Designing an antibody Fv against a phage head-tail adaptor

The target is a phage head-tail adaptor from Actinomycetes.

Target sequence: MASLGSMRTTIDLIQPTVVRDKAGFTTTRDEVKATVRAQIEVRHASSAWVNRAAYSKADVLFRIRSFPGLSVTTDMEISGPDGRYVIDAVEVIGRYVEILAHQITPEGR

Starting Fv, with each chain numbered sequentially: VH: EVQLVESGGGLVQPGGSLRLSCAASGFTFSYYYMHWVRQAPGKGLEWVGWIEPGSGGTDYADSVKGRFTISADTSKNTAYLQMNSLRAEDTAVYYCAREDPAPDYWGQGTLVTVSS VL: DIQMTQSPSSLSASVGDRVTITCRASQDIRYFLAWYQQKPGKAPKLLIYSADDLESGVPSRFSGSGSGTDFTLTISSLQPEDFATYYCQQFYSEPLTFGQGTKVEIK

Backbone model:
């Protein structure tokens, strides 16, 4: 029997960057800031979810260990096994960084 | 099903060494932090340390730091606790446990007795 | 280090009783609190994680509450198999620390 709404996987923390060429055209380049092991919890009513600013918006919680030298921000995105996620909120709590996110482009299988 | 099996416990003299093993099955071993927790006879639980098997990262309780080393062999789905410079106060049942997000599955434990 | 203090250290109860065990952390640990049951000669068994989330397969008579520094484990109607020692444990920061335990005995 699986844990209630949780699993573990590897994710990429991605910084999209707008770059411009000599002709003035812009593109978006993804910079992988880190690849980390994350616990994933599906949205549910619990202490981990209630009273968070992004509670009603987010689909999932990614929990990673605190990592010196990495600051996770809401302008970053997450690439995971089921696709790409927009970060709605970030909270550093004890030994963890908790990331509330919602999926934007599901990678079908 | 998730299974953790500790082995390697036994009787050892003060100053001696012993290596414990924790064989894991039923889950993707490299995805989970693994903990060692000990319990002296008739006493409560004391955290010893953890390992992240994929990276080899570790952390230890102050009481064992410098004497104990946690390692893992991901090809064998096994975590290890190398105990050196053993003292009488290290006498305990040693458990390994998987973390998700707290230690959720525990092995049966293996007894280490440090006595002259 | 975060010190975890359980109360009471032991209690006697009858089948059907409501049992309450408390756990206090020496600093704010948010919801990073787990409860374990341990029977003699056995490994601890996780009951509650993240203060109030019931582990799969654990009977619904067990519940957890609290956040910050004050936490409670409740058994709504004690059953014969519930006579055991209960531990709280914080997983907010290293070193991971446990309460001293609460022994629940048959009256």
């Amino acid at each position: 029997m699986a844990s209630l709404g949780s699993m573990r996987t590897t994710i990429d923390l991605i910084q999209p960057t707008v770059v411009r060429d000599k002709a003035g055209f812009t593109t978006t380049r993804d910079e992988v800031k880190a690849t980390v092991r994350a616990q994933i919890e599906v949205r549910h009513a619990s202490s981990a979810w209630v009273n968070r600013a992004a509670y009603s918006k987010a689909d999932v919680l990614f929990r990673i260990r605190s990592f010196p030298g990495l600051s996770v921000t809401t302008d970053m995105e997450i690439s995971g096994p089921d696709g790409r996620y927009v970060i709605d909120a970030v909270e550093v709590i004890g030994r963890y960084v908790e990331i509330l996110a919602h999926q934007i482009t599901p990678e079908g299988r | 099903e998730v299974q953790l099996v500790e082995s390697g416990g036994g009787l050892v003299q003060p100053g001696g060494s012993l290596r414990l093993s924790c064989a894991a099955s039923g889950f993707t071993f490299s995805y989970y932090y693994m903990h060692w927790v000990r319990q002296a006879p008739g006493k409560g639980l004391e955290w010893v340390g953890w390992i992240e098997p994929g990276s080899g990262g570790t952390d230890y309780a102050d009481s064992v730091k410098g004497r104990f080393t946690i390692s893992a062999d991901t090809s064998k789905n096994t975590a290890y606790l190398q105990m050196n410079s053993l003292r009488a106060e290290d006498t305990a049942v040693y458990y390994c446990a998987r973390e998700d997000p707290a230690p959720d599955y525990w092995g049966q434990g293996t007894l280490v007795t440090v006595s002259s | 280090d975060i010190q975890m203090t359980q109360s009471p250290s032991s209690l006697s109860a009858s089948v059907g009783d409501r049992v309450t065990i408390t756990c206090r952390a020496s600093q704010d640990i948010r919801y990073f609190l787990a409860w374990y049951q341990q029977k003699p000669g056995k490994a601890p068994k996780l009951l509650i994680y993240s203060a109030d989330d019931l582990e799969s397969g654990v009977p619904s008579r067990f519940s957890g509450s609290g956040s910050g520094t004050d936490f409670t484990l409740t058994i709504s109607s004690l059953q014969p198999e519930d006579f055991a020692t209960y531990y709280c444990q914080q997983f907010y920061s290293e070193p991971l620390t446990f309460g001293q335990g609460t022994k629940v005995e048959i009256k």

Every structure and binding effect here is computed by a model, and none is measured.

Design 1. We begin with heavy-chain Tyr33→Asn and light-chain Arg30→Tyr. The tyrosine rests against target Arg65, while the arginine forms a salt bridge with target Glu91, touches Ile93 and lies near the like-charged Arg52. The pair is predicted to weaken binding greatly, so the starting Fv remains our working design. The model cannot place the variant reliably, and we cannot tell which substitution does the damage.

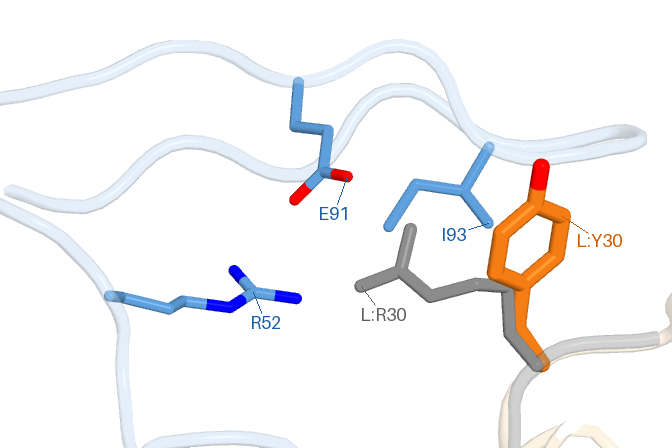
Light-chain Arg30→Tyr is overlaid on the earlier pose, with the old side chain gray, the new one orange, and target Arg52, Glu91 and Ile93 blue. Only one of the repeated predictions is pictured each time, with dashes for its possible hydrogen bonds; some don't hold up in repeat predictions, and the text doesn't count them.

Design 2. Next come heavy-chain Tyr31→Phe and Glu99→Gly. Tyr31 lies against target Arg8 and Arg37. Glu99, in CDR-H3, makes salt bridges to target Arg65 and Arg95 and a hydrogen bond to Tyr96. This design is far inferior by the score, and no dependable pose emerges. Phenylalanine keeps the ring, so the likelier culprit is glycine, which removes a well-connected side chain and offers nothing in return.

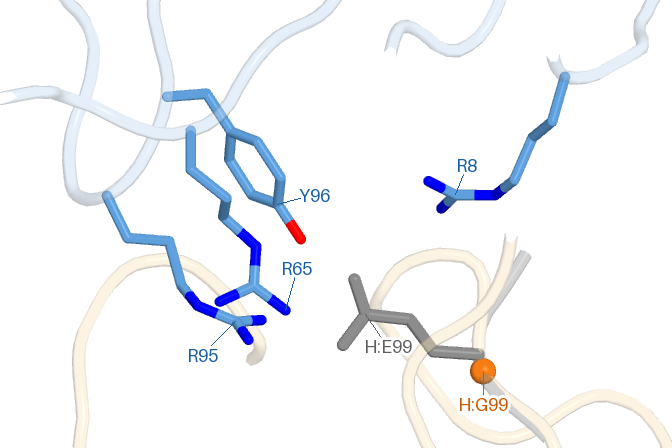
Heavy-chain Glu99→Gly appears on the earlier pose with target Arg8, Arg65, Arg95 and Tyr96.

Design 3. Now take light-chain Phe32→Trp and Tyr49→Met. Phe32 contacts target Ile93 and Tyr96, and Tyr49, a framework residue, just grazes target Leu4 and Glu41. Predicted binding is essentially unchanged, and neither substitution is kept. The Fv sits differently, with tryptophan against target Gln39, Leu61 and Arg63 and hydrogen-bonded to Glu98, while methionine brushes target Arg8. One set of contacts seems to be traded for another of similar worth.

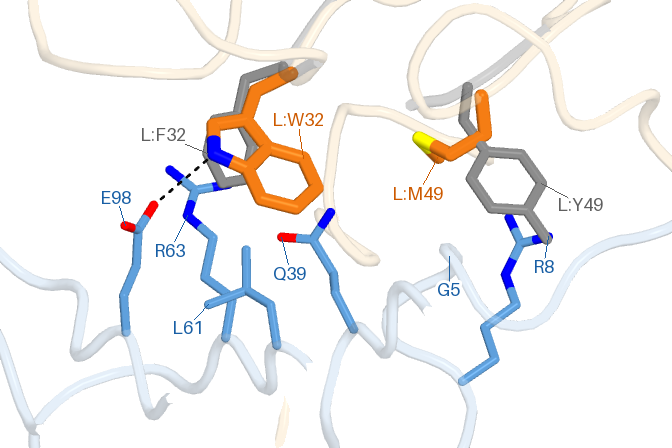
Light-chain Phe32→Trp and Tyr49→Met are shown in the new pose with target Gly5, Arg8, Gln39, Leu61, Arg63 and Glu98.

Design 4. Here light-chain Arg30→His accompanies light-chain Ser93→Glu. The arginine pairs with target Glu91, whereas the serine hardly reaches target Arg95. We can expect sharply reduced affinity. There is no trustworthy structure to inspect, but histidine is shorter and mostly neutral, so it may be unable to maintain the salt bridge.

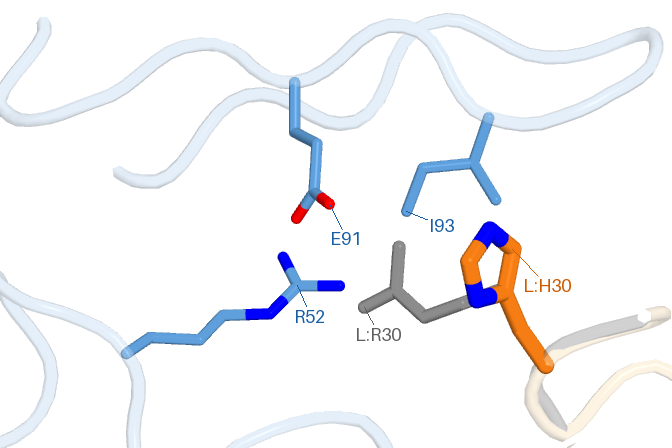
Light-chain Arg30→His is set on the earlier pose beside target Arg52, Glu91 and Ile93.

Design 5. Light-chain Arg30→Tyr returns, this time with light-chain Glu94→Leu. Arg30 has its charge pair with target Glu91, and Glu94, in CDR-L3, bridges target Arg65 and Arg95. Binding is predicted to diminish severely. The placement is uncertain, although exchanging two charged side chains for neutral ones plausibly costs the salt bridges at both sites.

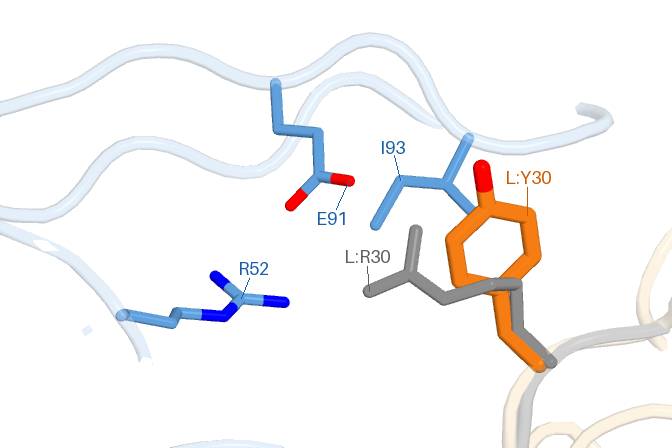
Target Arg52, Glu91 and Ile93 surround light-chain Arg30→Tyr, overlaid on the earlier pose.

Design 6. Consider heavy-chain Ser30→Lys with light-chain Tyr92→Arg. The serine has a backbone hydrogen bond with target Arg37. The tyrosine lies over target Ile93 and Gly94, and its backbone bonds to that of target Arg95. By the score, the result is much inferior. The model finds no convincing pose, perhaps because both substitutions bring positive charge toward a surface already rich in arginine.

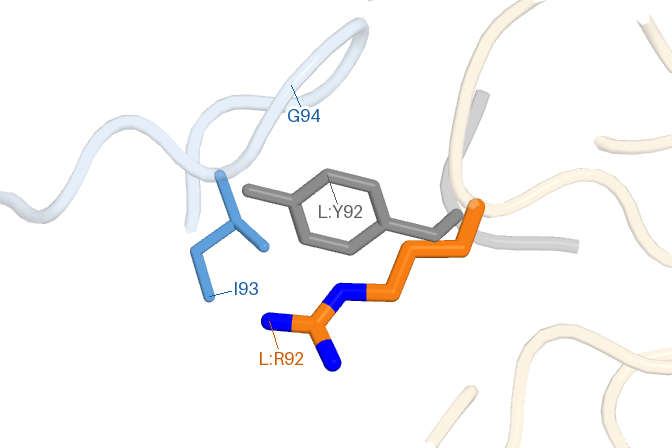
Light-chain Tyr92→Arg is shown with target Ile93 and Gly94.

Design 7. This design combines light-chain Ser50→Ala and Tyr92→Asp. Ser50 only skims target Ser47, while the Tyr92 ring covers target Ile93 and Gly94. The combination is predicted to weaken binding, and its contacts cannot be read with confidence. A small, charged aspartate is probably a poor replacement for a ring on that nonpolar patch.

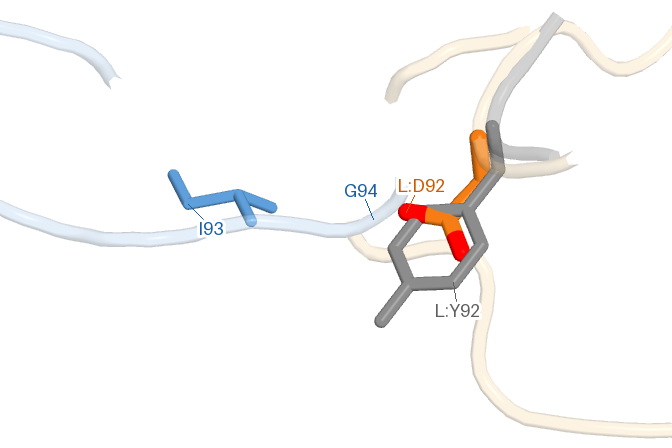
Light-chain Tyr92→Asp is laid onto the earlier pose next to target Ile93 and Gly94.

Design 8. We turn to heavy-chain Tyr31→Gln and light-chain Glu94→Trp. Both old residues face target arginines: the tyrosine leans on Arg8 and Arg37, and the glutamate pairs with Arg65 and Arg95. This one is inferior by the score. Lacking a reliable pose, we can only suspect that tryptophan's bulk does not repay the lost charge pairing.

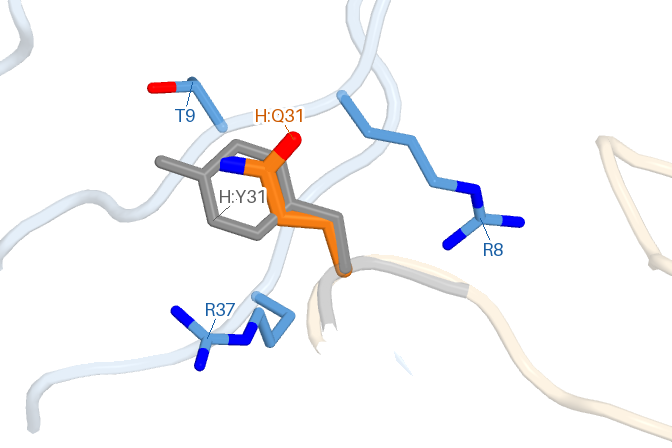
Heavy-chain Tyr31→Gln is superimposed on the earlier pose with target Arg8, Thr9 and Arg37.

Design 9. What about light-chain Arg30→Tyr with light-chain Glu94→Asp? The original residues form salt bridges, the first to target Glu91 and the second to target Arg65 and Arg95. Expected affinity falls steeply, and the pose is unresolved. Compared with design 5, keeping an acid at position 94 brings no rescue. Aspartate may be too short, or the tyrosine may be harmful enough alone.

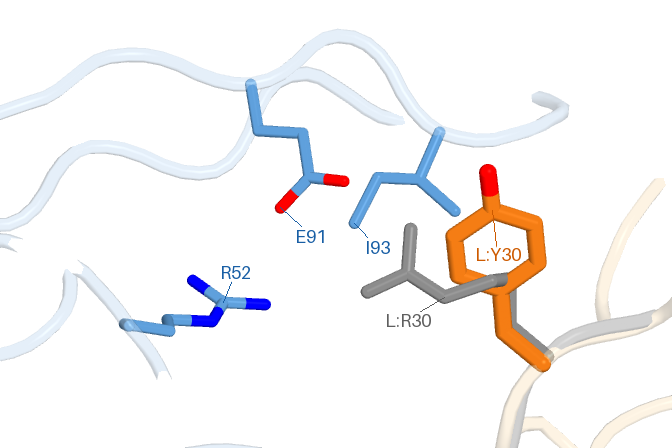
The earlier pose frames light-chain Arg30→Tyr with target Arg52, Glu91 and Ile93.

Design 10. Two heavy-chain acids change here, through Glu52→Tyr and Glu99→Val. Glu52 makes glancing contact with target Arg37, and Glu99 engages target Arg65, Arg95 and Tyr96. The substitutions are predicted to diminish binding substantially, leaving no credible pose. A possible reason is that valine offers those target residues neither polar partners nor a broad surface.

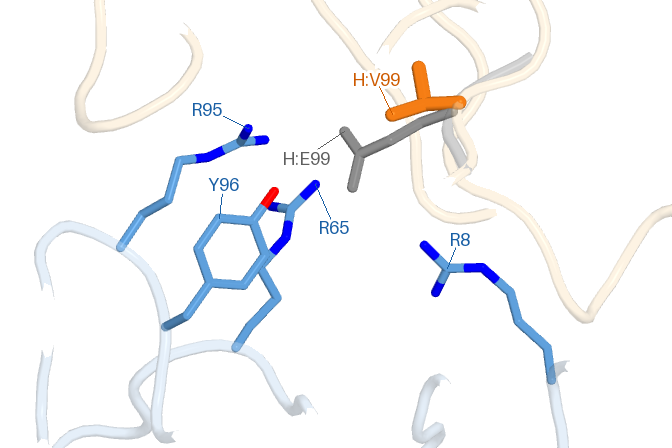
Heavy-chain Glu99→Val is placed on the earlier pose among target Arg8, Arg65, Arg95 and Tyr96.

Design 11. Now we have light-chain Arg30→Ser and Glu94→Val, replacing the partners of target Glu91 and of target Arg65 and Arg95, respectively. This is expected to reduce affinity, so the starting Fv is still the working design. The variant's position is doubtful, but neither new side chain can form a salt bridge, which may account for the loss.

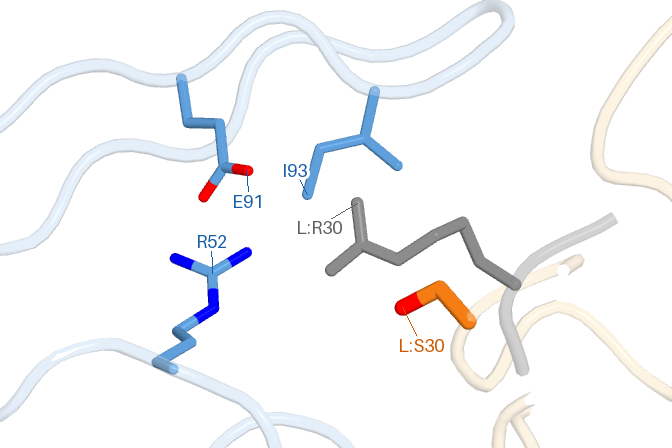
Light-chain Arg30→Ser is drawn with target Arg52, Glu91 and Ile93.

Design 12. Take heavy-chain Pro101→Phe with light-chain Asp52→Ala. The proline, in CDR-H3, touches target Gln39, and the aspartate hydrogen-bonds to target Ser47. The pair is predicted to strengthen binding, and both substitutions enter the working design. The pose shifts, and phenylalanine nestles among target Arg8, Arg37, Ala38, Gln39, Arg63, Ile64 and Tyr96, while alanine has no lasting contact. Heavy-chain Asp100 gains a salt bridge to target Arg37 and a backbone hydrogen bond with Arg8, though heavy-chain Tyr31 and Tyr32 let go of target Arg8. The ring probably fills space across the target's strands that proline cannot reach, but its effect is not isolated.

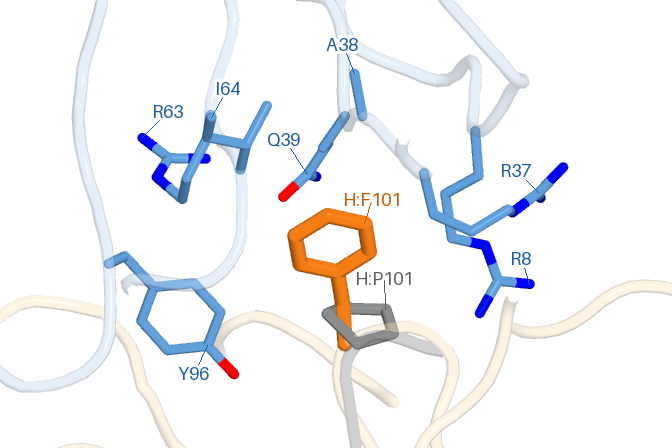
Heavy-chain Pro101→Phe is shown in the new pose with target Arg8, Arg37, Ala38, Gln39, Arg63, Ile64 and Tyr96.

Design 13. From there come heavy-chain Phe101→Ser and light-chain Glu94→Asn. The phenylalanine occupies the site we have just seen, and the glutamate still bridges target Arg65 and Arg95. The design is markedly inferior by the score and is dropped. No firm pose is available, but losing both the ring's packing and the acid's charge is a reasonable explanation.

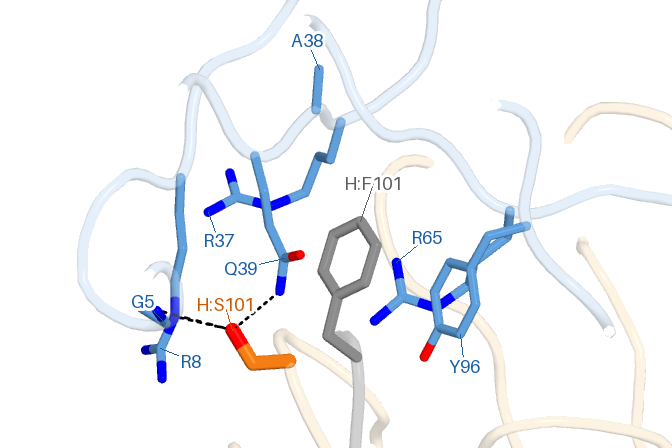
Heavy-chain Phe101→Ser appears with target Gly5, Arg8, Arg37, Ala38, Gln39, Arg65 and Tyr96.

Design 14. Next are light-chain Tyr49→Lys and Glu94→Phe. In the working design, Tyr49 rests on target Arg8, and Glu94 pairs with target Arg65 and Arg95. Binding is predicted to weaken, so we keep neither. Lysine still touches target Arg8 but puts like charges together, and phenylalanine touches target Arg95 without either salt bridge. Elsewhere, some hydrogen bonds form and others break. Both substitutions appear to worsen the charge match with this basic surface.

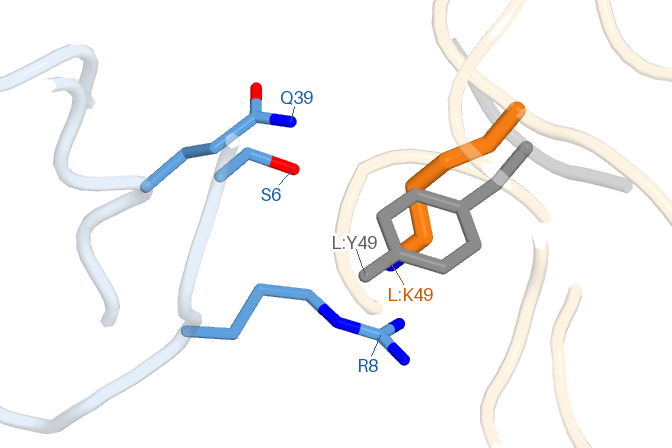
Light-chain Tyr49→Lys is seen beside target Ser6, Arg8 and Gln39.

Design 15. Here heavy-chain Glu99→Trp comes with light-chain Leu96→Glu. At this stage Glu99 has a salt bridge to target Arg95 and a hydrogen bond to Tyr96, while Leu96 leans on target Arg95. Together they are expected to enhance affinity, and this becomes the working design. Tryptophan lies against target Arg65 and Tyr96, and the new glutamate forms a salt bridge with that same arginine. Light-chain Tyr31 gains hydrogen bonds to target Arg63 and Glu98, although some other light-chain contacts disappear. Unlike the glycine and valine designs, this one puts a broad ring at position 99 and supplies an acid from the other chain. Either feature, or both, could explain the difference.

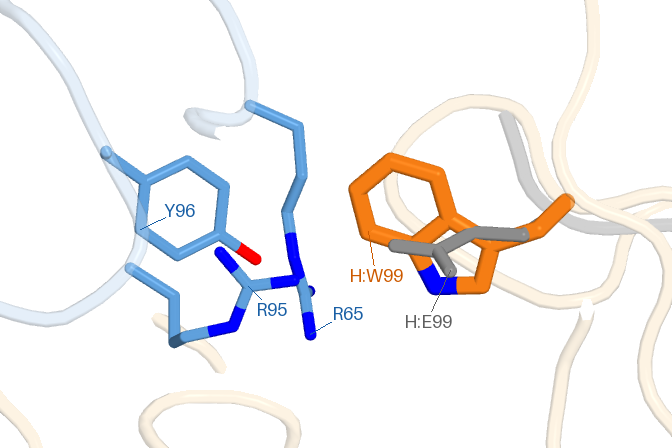
Heavy-chain Glu99→Trp is displayed with target Arg65, Arg95 and Tyr96.

Design 16. Consider heavy-chain Tyr33→Trp and light-chain Phe91→Ile. Tyr33 contacts target Arg65 and hydrogen-bonds to the backbone of Ser66, while Phe91 has backbone hydrogen bonds with target Arg65 and Tyr96. This pair is predicted to boost binding and is carried forward. Tryptophan spreads over target Arg65, Ser66 and Phe67, and heavy-chain Glu52 loses its contact with that phenylalanine. Isoleucine preserves the backbone bonds. The larger ring at position 33 may more than repay the lost hydroxyl, though isoleucine could contribute too.

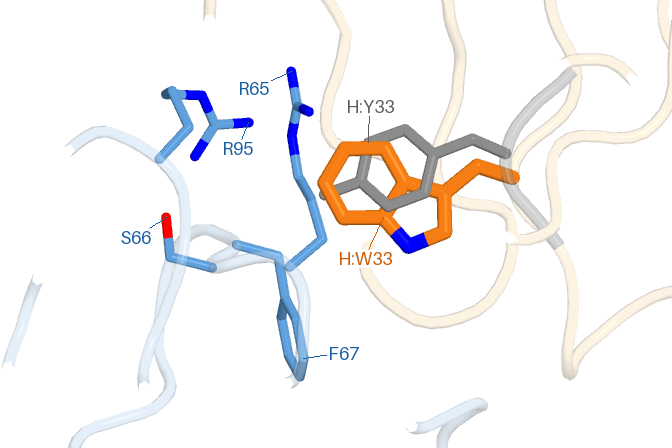
Heavy-chain Tyr33→Trp is pictured with target Arg65, Ser66, Phe67 and Arg95.

Design 17. We move to heavy-chain Tyr31→Asn and light-chain Tyr49→Phe. The first tyrosine now sits against target Thr10 and Thr35, and the second against target Arg8. By the score it is about a tie, and the working design stands. Asparagine only brushes target Thr10, Thr35 and Arg37, phenylalanine retains the Arg8 contact, and heavy-chain Ser55 comes to touch target Phe67. This suggests that neither the ring at 31 nor the hydroxyl at 49 is critical.

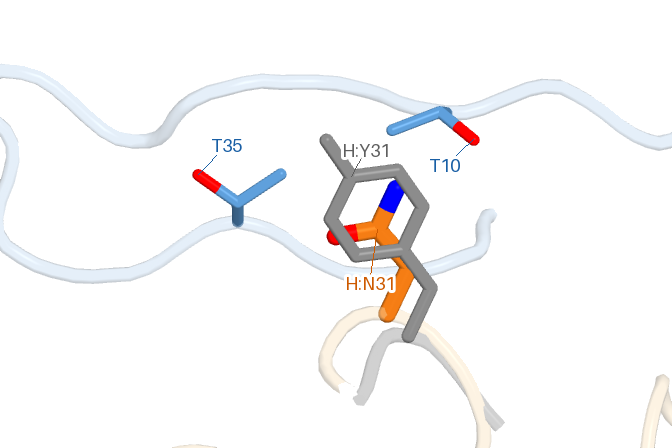
Heavy-chain Tyr31→Asn is shown near target Thr10 and Thr35.

The best overall is design 16, which is far superior to the start by the score and has a confidently modelled interface. It carries heavy-chain Tyr33→Trp, Glu99→Trp and Pro101→Phe, with light-chain Asp52→Ala, Phe91→Ile and Leu96→Glu.

Final sequence: VH: EVQLVESGGGLVQPGGSLRLSCAASGFTFSYYWMHWVRQAPGKGLEWVGWIEPGSGGTDYADSVKGRFTISADTSKNTAYLQMNSLRAEDTAVYYCARWDFAPDYWGQGTLVTVSS VL: DIQMTQSPSSLSASVGDRVTITCRASQDIRYFLAWYQQKPGKAPKLLIYSAADLESGVPSRFSGSGSGTDFTLTISSLQPEDFATYYCQQIYSEPETFGQGTKVEIK

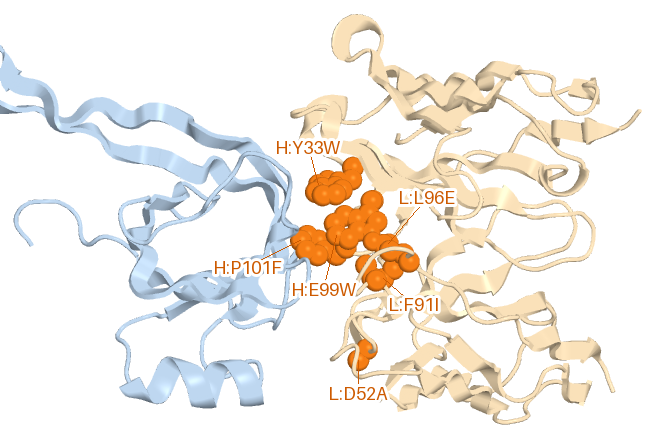
The whole final complex has the target in pale blue and the binder in pale orange, with side chains that differ from the start as orange spheres.

So what does this target want? The predictions favor large aromatic side chains, supported by acids, against its arginine-rich face. The heavy chain supplies the main rings: Phe101 across the strands around target Gln39, Trp99 against target Arg65 and Tyr96, and Trp33 along target Arg65 to Phe67. For charge, light-chain Glu94 pairs with target Arg65 and Arg95, light-chain Glu96 with Arg65, light-chain Glu55 with Arg8, and heavy-chain Asp100 with Arg8 and Arg37. Light-chain Tyr31 adds hydrogen bonds, and light-chain position 91 bonds through the backbone and appears not to need a ring.

The predictions disfavor added positive charge near the target's arginines, small side chains at heavy-chain 99 or 101, and charged replacements for light-chain Tyr92. They also favor keeping light-chain Glu94 and Arg30, the latter paired with target Glu98 in the final pose, since every design that alters either fares worse. Because the substitutions always come in pairs, the overall pattern of rings backed by well-placed acids is firmer than the case for any single residue.